Biochemist: The target is a Pyridoxamine 5'-phosphate oxidase putative domain-containing protein, possibly just one domain of it. Its largely helical site mixes tryptophan, methionine and leucine with histidine, glutamine and charged groups. How can a minibinder cover the greasy parts without stranding the polar ones?

The target sequence is: MATFDPKTFLQDMARPRSLAELVAAGDLVDCTLMANWHGFQFPCFLTIGAWEAVIGPRGKVSAMLPPAEMRRQGERQHSLWRIAAQQMNRYAATAKGKRVPDAVPLHVPGVNSADLQRLEIRVATDSAGQLYVTVRLTGE

The starting binder is: MSEETYKRVKEIFDRLMKAGITPDSVEDPSKQAFIMLVLQAGGNPSDEQVKAAEEAVEKLEKEKQ

Predicted starting complex, target first:
Amino acid sequence: MATFDPKTFLQDMARPRSLAELVAAGDLVDCTLMANWHGFQFPCFLTIGAWEAVIGPRGKVSAMLPPAEMRRQGERQHSLWRIAAQQMNRYAATAKGKRVPDAVPLHVPGVNSADLQRLEIRVATDSAGQLYVTVRLTGE
Amino acid sequence: MSEETYKRVKEIFDRLMKAGITPDSVEDPSKQAFIMLVLQAGGNPSDEQVKAAEEAVEKLEKEKQ
């Protein structure tokens, strides 16, 4: 049995998770390439909850979505990241060197409701110091 | 996503950008569906999905000439 080292144990318990660990846990959907297409310069993600609320059911490797659903989800992804980029640019322009809020509001139509869903765009830092963006439901 | 798969998907996006092809600019619904499938799978696409998207991009590039 390995010798217990309290210092190493506490460090292991408290360490922030890497982006790879967060994605592997299934908590985040990687949208980096679509978001970079709209001008984001960091890794970008949607939470599972946000994805299902505003994009639709998540496709699986072997599962086929109907063609109309695939088209709707693609259009929703494109629209979401375009609007998110516009919101970030708007807040950056009004900040004029001042601090941008921790959470930038984003409102988009939901897949199951005519009402706008309330999302937040958040910038965070992973365990390696890499800045990344998440978009999540407000209150998540 | 593996580094190899990420490079292939990134090249698909780069080719679409160079050709000026966006979801808004593609009028054929079946071709738009292929592009949207690649964009939707932005987590961990299968080799079959990546290959289908590469083929769709190649067809779209030829049609735009």

Structural biologist: All structures and binding effects here are model predictions, not experimental findings. Each trial makes one substitution in the binder and is compared with the parent sequence, the best design so far. The starting binder has no reliably predicted position on the target.

Biochemist: What does Tyr6→Ile do in the binder's first helix?

Structural biologist: With the parent unplaced, Tyr6 has no assignable partner. The substitution is predicted to be damaging. The variant's position is also uncertain, so contacts cannot explain the result.

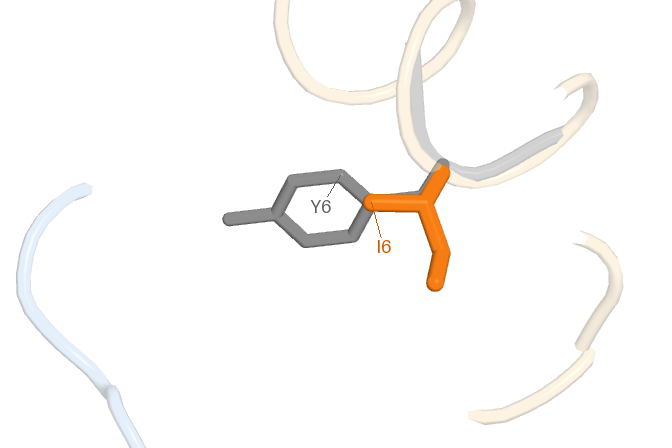
Tyr6→Ile, with no target residue close enough to draw; close-ups show the old side chain gray, the new one orange and target residues blue. In every panel, a dashed line is a polar contact in that particular model; only those that persist from model to model count as bonds in the text.

Biochemist: And Val26→Ile, in the loop after that helix?

Structural biologist: Val26 likewise has no contacts we can trust. Isoleucine is predicted to be advantageous and is carried forward. The binder now adopts a credible pose, with Ile26 against the target's Trp37. Both side chains are branched and nonpolar, but the extra carbon probably helps isoleucine reach the indole ring.

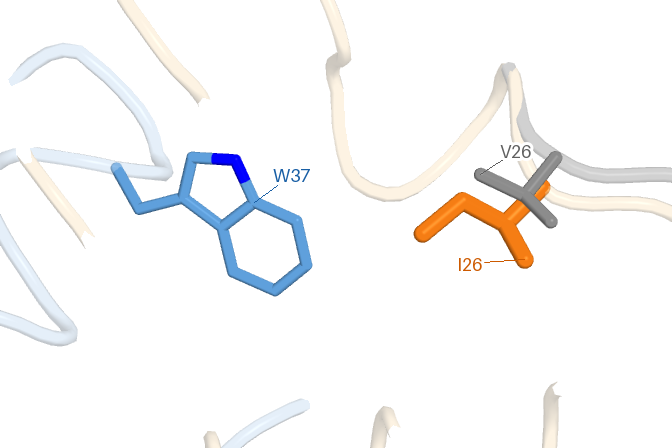
Val26→Ile, shown with the target's Trp37.

Biochemist: Lys31→Met removes a charge from the second helix. What follows?

Structural biologist: Lys31 has no consistent partner on the target. The variant scores far below the parent and cannot be placed reliably. Contacts offer no explanation, though an exposed lysine may support a helix in ways methionine does not.

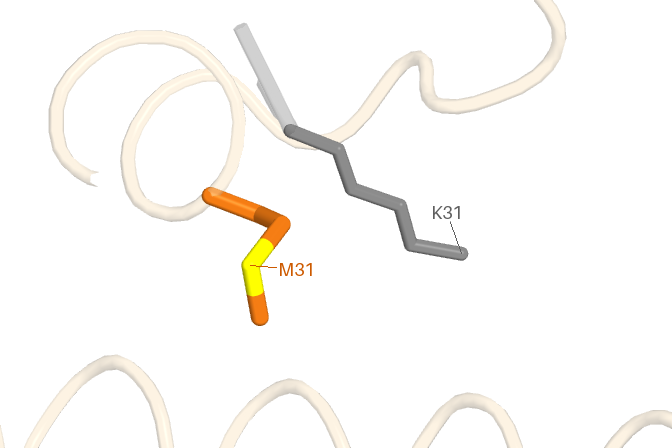
Lys31→Met, with no target residue near enough to show.

Biochemist: What about Pro23→Val, back in the loop?

Structural biologist: Pro23 rests against the target's Trp37, His38 and His78. Valine is computed to be unfavorable, and the binding arrangement becomes uncertain. Proline's ring both restrains the backbone and lies well against aromatic rings, and valine may sacrifice either benefit.

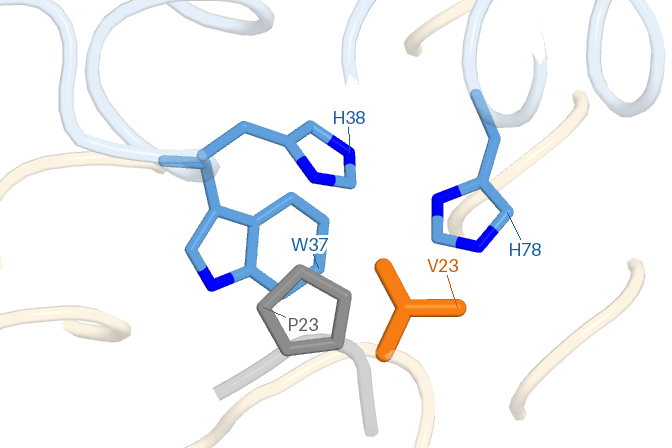
Pro23→Val, with the target's Trp37, His38 and His78.

Biochemist: How does Met36→Leu fare in the second helix?

Structural biologist: Met36 lies against the target's Gly74. The substitution is predicted to be harmful, leaving no dependable pose. Glycine lets a neighbor approach the backbone closely, and leucine's forked end may fit that space poorly.

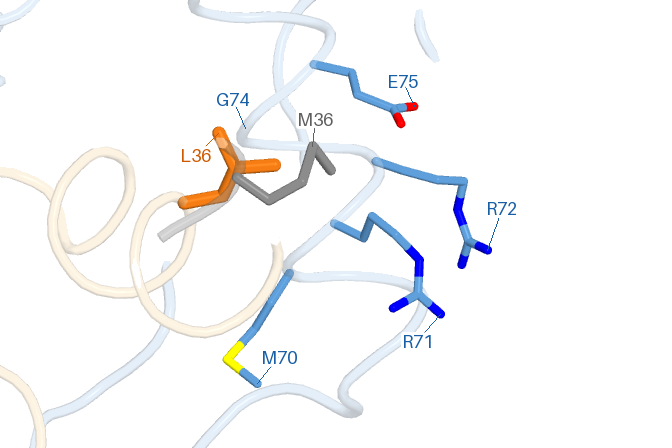
Met36→Leu, with the target's Met70, Arg71, Arg72, Gly74 and Glu75.

Biochemist: Suppose a side chain goes altogether, as in Met17→Gly?

Structural biologist: Met17, in the first helix, touches the target's Trp37. Glycine is predicted to be severely damaging. The binder loses its defined placement, plausibly because glycine both uncovers the indole and makes the helix more flexible.

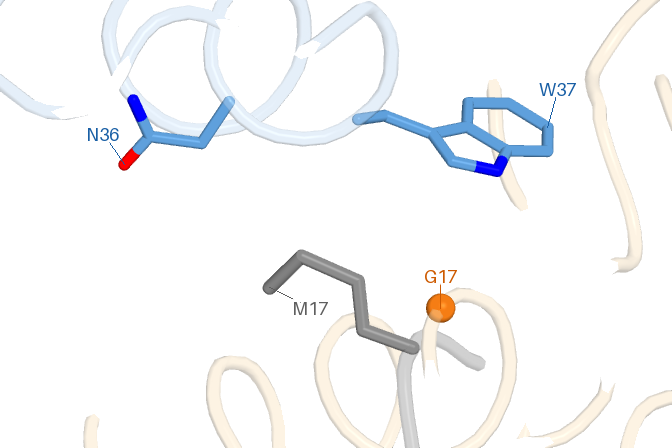
Met17→Gly, beside the target's Asn36 and Trp37.

Biochemist: What happens with Lys10→Tyr in the same helix?

Structural biologist: Lys10 leans on the target's Leu33. The tyrosine variant scores below the parent, with no trustworthy pose. Lysine's flexible hydrocarbon stem can lie along a leucine, whereas a broad, rigid ring may be harder to accommodate.

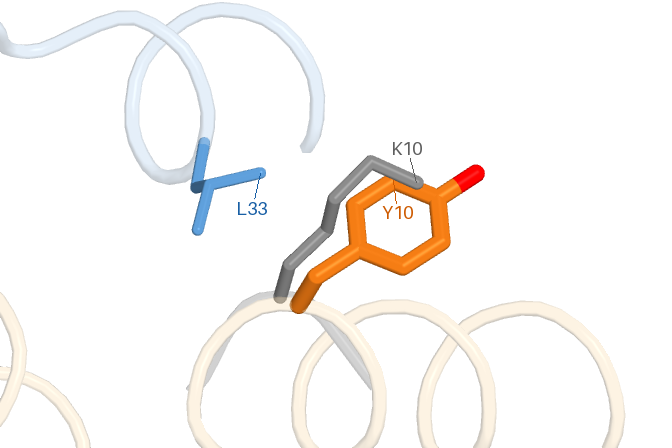
Lys10→Tyr, beside the target's Leu33.

Biochemist: Leu39→Ile swaps one isomer for another. What is the prediction?

Structural biologist: Leu39, in the second helix, only grazes the target's Met34. The change is computed to be unfavorable, and the pose becomes doubtful. That faint contact explains little, but isoleucine branches next to the backbone, which generally suits a helix less well.

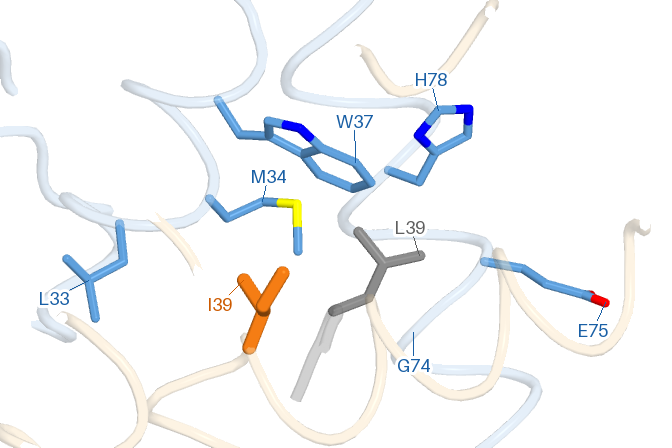
Leu39→Ile, with the target's Leu33, Met34, Trp37, Gly74, Glu75 and His78.

Biochemist: And its neighbor, with Val38→Tyr?

Structural biologist: Val38 makes no lasting contact with the target. Tyrosine is predicted to be tolerated, scoring about the same, so the parent stays. In a shifted pose, Tyr38 hydrogen-bonds to the backbone of the target's Asp30 and meets its Cys31, Leu33, Met34 and Gln77. The binder's Met17 gains the target's Asn36, and its Ile35 gains the target's His78, while its Met36 leaves the target's Gly74. The rearrangement may cost as much as the new contacts supply.

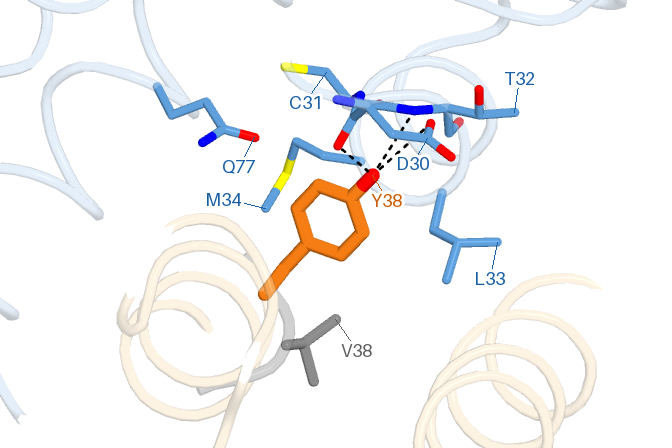
Val38→Tyr, with the target's Asp30, Cys31, Thr32, Leu33, Met34 and Gln77.

Biochemist: What does the loop substitution Ile21→Val do?

Structural biologist: Ile21 hydrogen-bonds through its backbone to the target's Trp37. Valine is predicted to be harmful, and no clear pose remains. It has the same backbone groups, so the effect is probably indirect, perhaps through looser packing of the loop that presents them.

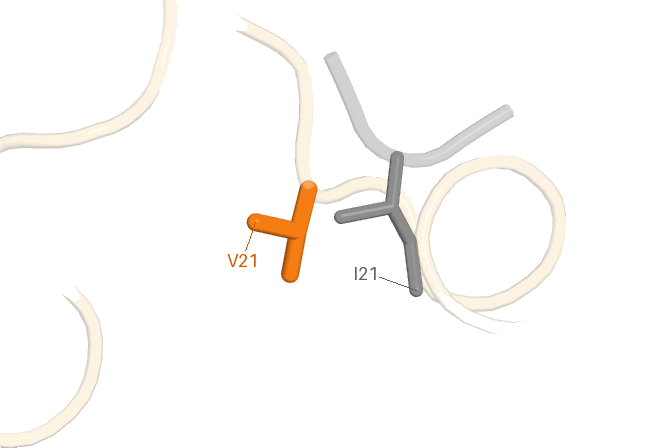
Ile21→Val, with no target residue within drawing range.

Biochemist: How about Asp24→Asn, further along that loop?

Structural biologist: Aspartate there just brushes the target's Arg82. The variant scores below the parent and has no secure placement. Asparagine keeps the approximate shape but loses the negative charge, so attraction to the arginine may matter even with little direct contact.

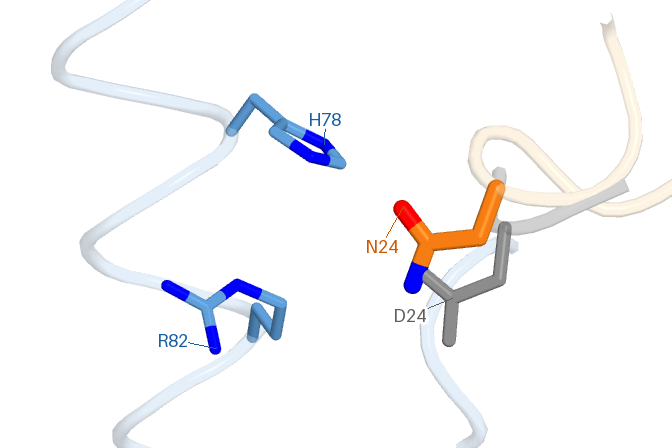
Asp24→Asn, with the target's His78 and Arg82.

Biochemist: What comes of Phe34→His in the second helix?

Structural biologist: The binder's Phe34 has no persistent target contact. Histidine is computed to be strongly favorable, and this variant, retaining Ile26, becomes the parent sequence. His34 has no steady partner either, but the pose moves. The binder's Ile35 and Leu39 now meet the target's Trp37, and its Phe13 trades the target's Met34 for Asn36. The binder's Val9 leaves the target's Leu33. The smaller, more polar ring may act indirectly, letting the helices settle around the tryptophan.

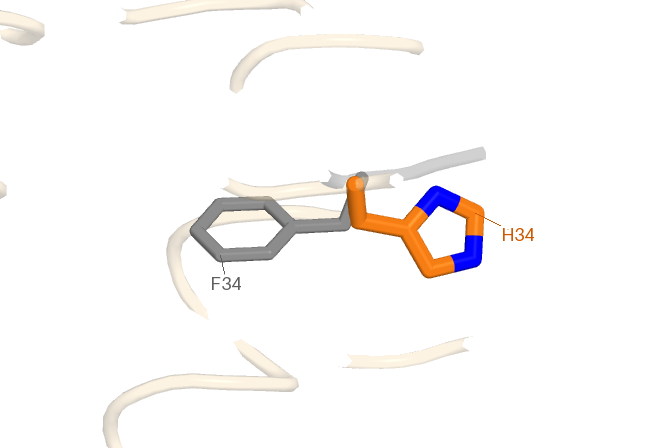
Phe34→His, with no target residue close enough to appear.

Biochemist: What about Gln40→Trp, in the loop after the second helix?

Structural biologist: Gln40 hydrogen-bonds to the backbone of the target's Met70 and Gly74, lies against that glycine, and also bonds to the target's Gln77. Tryptophan is predicted to be highly damaging. The binder shifts, and Trp40 finds no regular partner. A bulky indole probably cannot replace a slim amide that both donates and accepts hydrogen bonds.

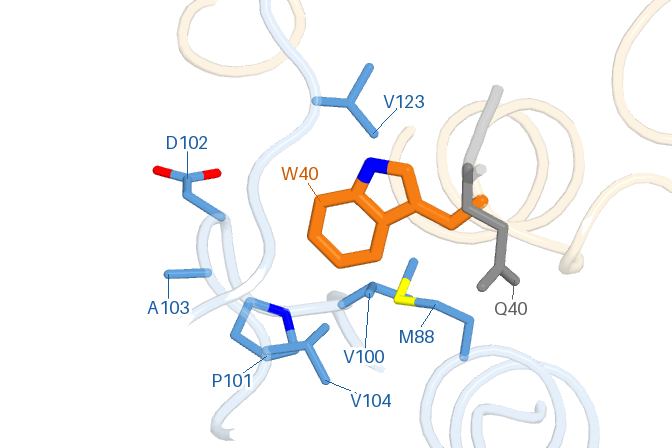
Gln40→Trp, with the target's Met88, Val100, Pro101, Asp102, Ala103, Val104 and Val123.

Biochemist: And Ala41→Leu next door?

Structural biologist: Ala41 nestles against the target's Cys31 and Trp51, while its backbone hydrogen-bonds to the target's Gln77. Leucine is computed to be unfavorable. It touches the target's Asp30 and Leu33 instead and loses the hydrogen bond, although the binder's Leu37 picks up the target's Met70. The original niche seems sized for a methyl group.

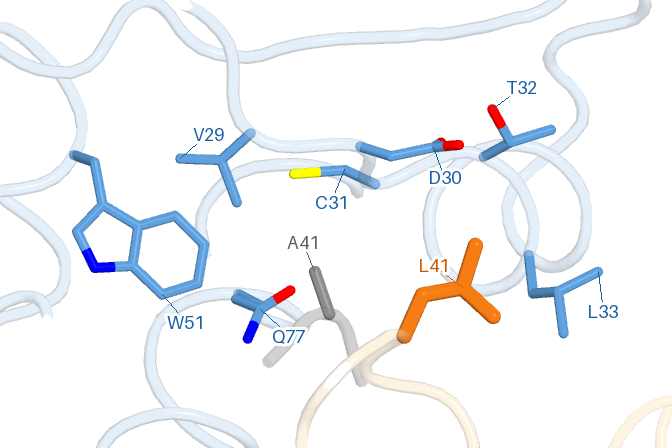
Ala41→Leu, with the target's Val29, Asp30, Cys31, Thr32, Leu33, Trp51 and Gln77.

Biochemist: What does Met36→Thr do in this parent?

Structural biologist: The binder's Met36 now contacts the target's Met34, Glu75 and His78. Threonine is predicted to be harmless but brings no clear gain, so it is not kept. It touches the target's Gly74 and His78, hydrogen-bonding to the latter. The binder's Asp24 gains a salt bridge to the target's Arg82, and its Leu39 reaches the target's Met34. However, the binder's Lys10 leaves the target's Leu33, and its Gln40 loses the bonds to the target's Gly74 and Gln77. These changes may cancel out. Leucine was tried in a different parent, so the two are not directly comparable.

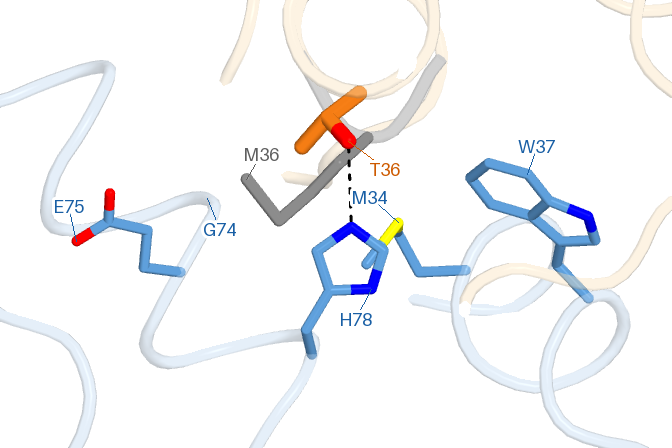
Met36→Thr, with the target's Met34, Trp37, Gly74, Glu75 and His78.

Biochemist: How does Ala33→Gly affect the second helix?

Structural biologist: The binder's Ala33 has no stable target contact. The variant scores level with the parent, which stays. Gly33 has no partner either, though the binder's Asp24 forms a salt bridge with the target's Arg82, and its Leu37 meets the target's Met70. Glycine's flexibility might offset those gains.

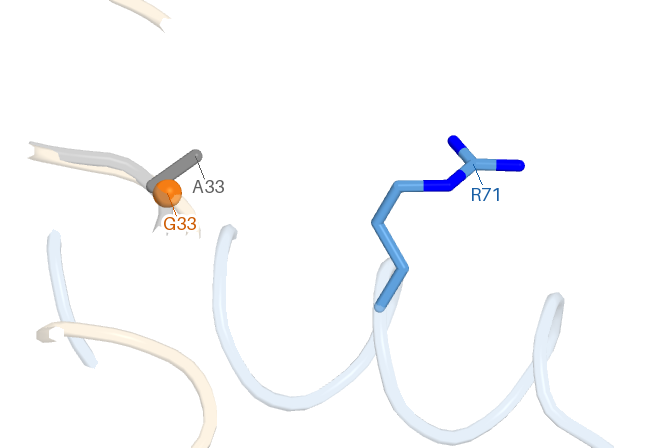
Ala33→Gly, shown with the target's Arg71.

Biochemist: What about Tyr6→Val in the first helix?

Structural biologist: In this parent, Tyr6 skims the target's Leu33. Valine is predicted to be tolerated, without improvement, and is not adopted. It makes no sustained contact, and the binder's Lys10 also slips off that leucine, suggesting this edge contributes little. The similar isoleucine was unfavorable in the starting binder, so the background may matter.

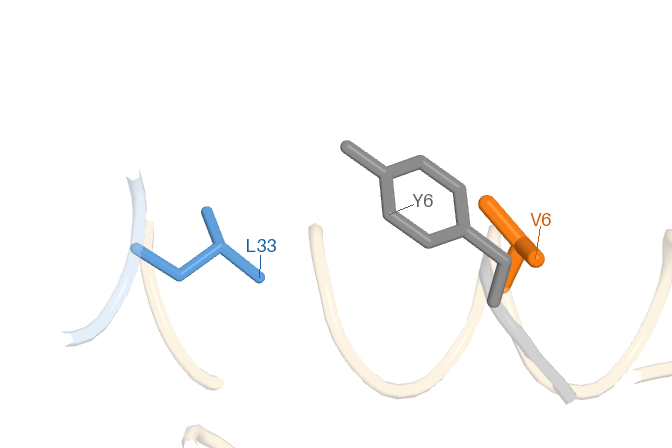
Tyr6→Val, near the target's Leu33.

Biochemist: And Lys10→Met?

Structural biologist: Lys10 still rests on the target's Leu33. Methionine scores about the same, leaving the parent unchanged, and keeps that contact. Together with the tyrosine result in an earlier parent, this suggests that a slender, flexible chain fits here and the charge is dispensable.

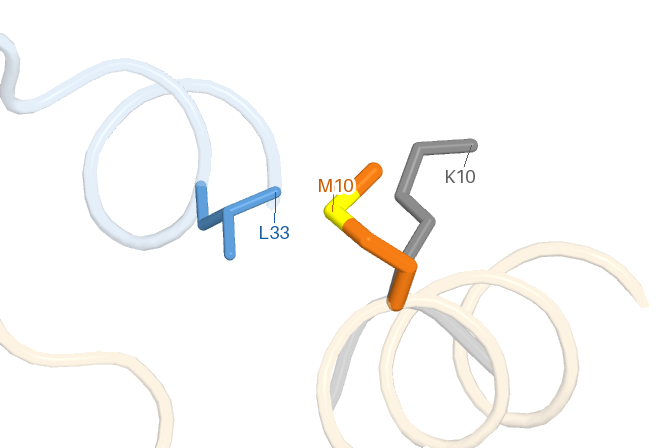
Lys10→Met, against the target's Leu33.

Biochemist: Which design is best overall?

Structural biologist: The one carrying Val26→Ile + Phe34→His. It scores far above the starting binder, and its interface is predicted with confidence.

Its sequence is: MSEETYKRVKEIFDRLMKAGITPDSIEDPSKQAHIMLVLQAGGNPSDEQVKAAEEAVEKLEKEKQ

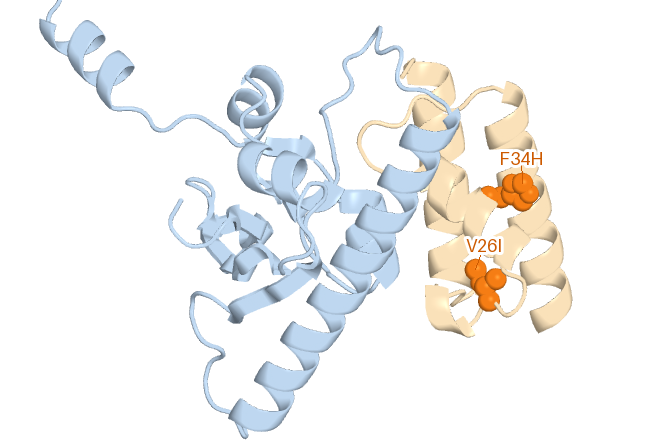
The final complex, with the target pale blue, the binder pale orange and side chains differing from the start as orange spheres.

Biochemist: So what does this target want from a binder?

Structural biologist: The predictions favor a nonpolar cradle around the target's Trp37, built from the binder's Phe13, Leu16, Met17, Pro23, Ile26, Ile35 and Leu39, with a backbone hydrogen bond from Ile21. Phe13, Leu16 and Ile35 were never varied, so their roles rest on the modelled structure alone.

They also favor a close-fitting loop after the binder's second helix: glutamine at 40 for hydrogen bonds around the target's Met70, Gly74 and Gln77, and little alanine at 41 against the target's Cys31 and Trp51. Elsewhere in the binder, they prefer histidine to phenylalanine at 34 and keep Asp24 and Lys31 charged. Position 10 accepts lysine or methionine, and position 36 methionine or threonine.

The predictions argue against bulk at binder positions 40 and 41, a large ring at 10, and trimming or reshaping the residues around the target's Trp37. Extra contacts alone do not ensure better predicted binding, and a residue with no steady target contact can still matter greatly.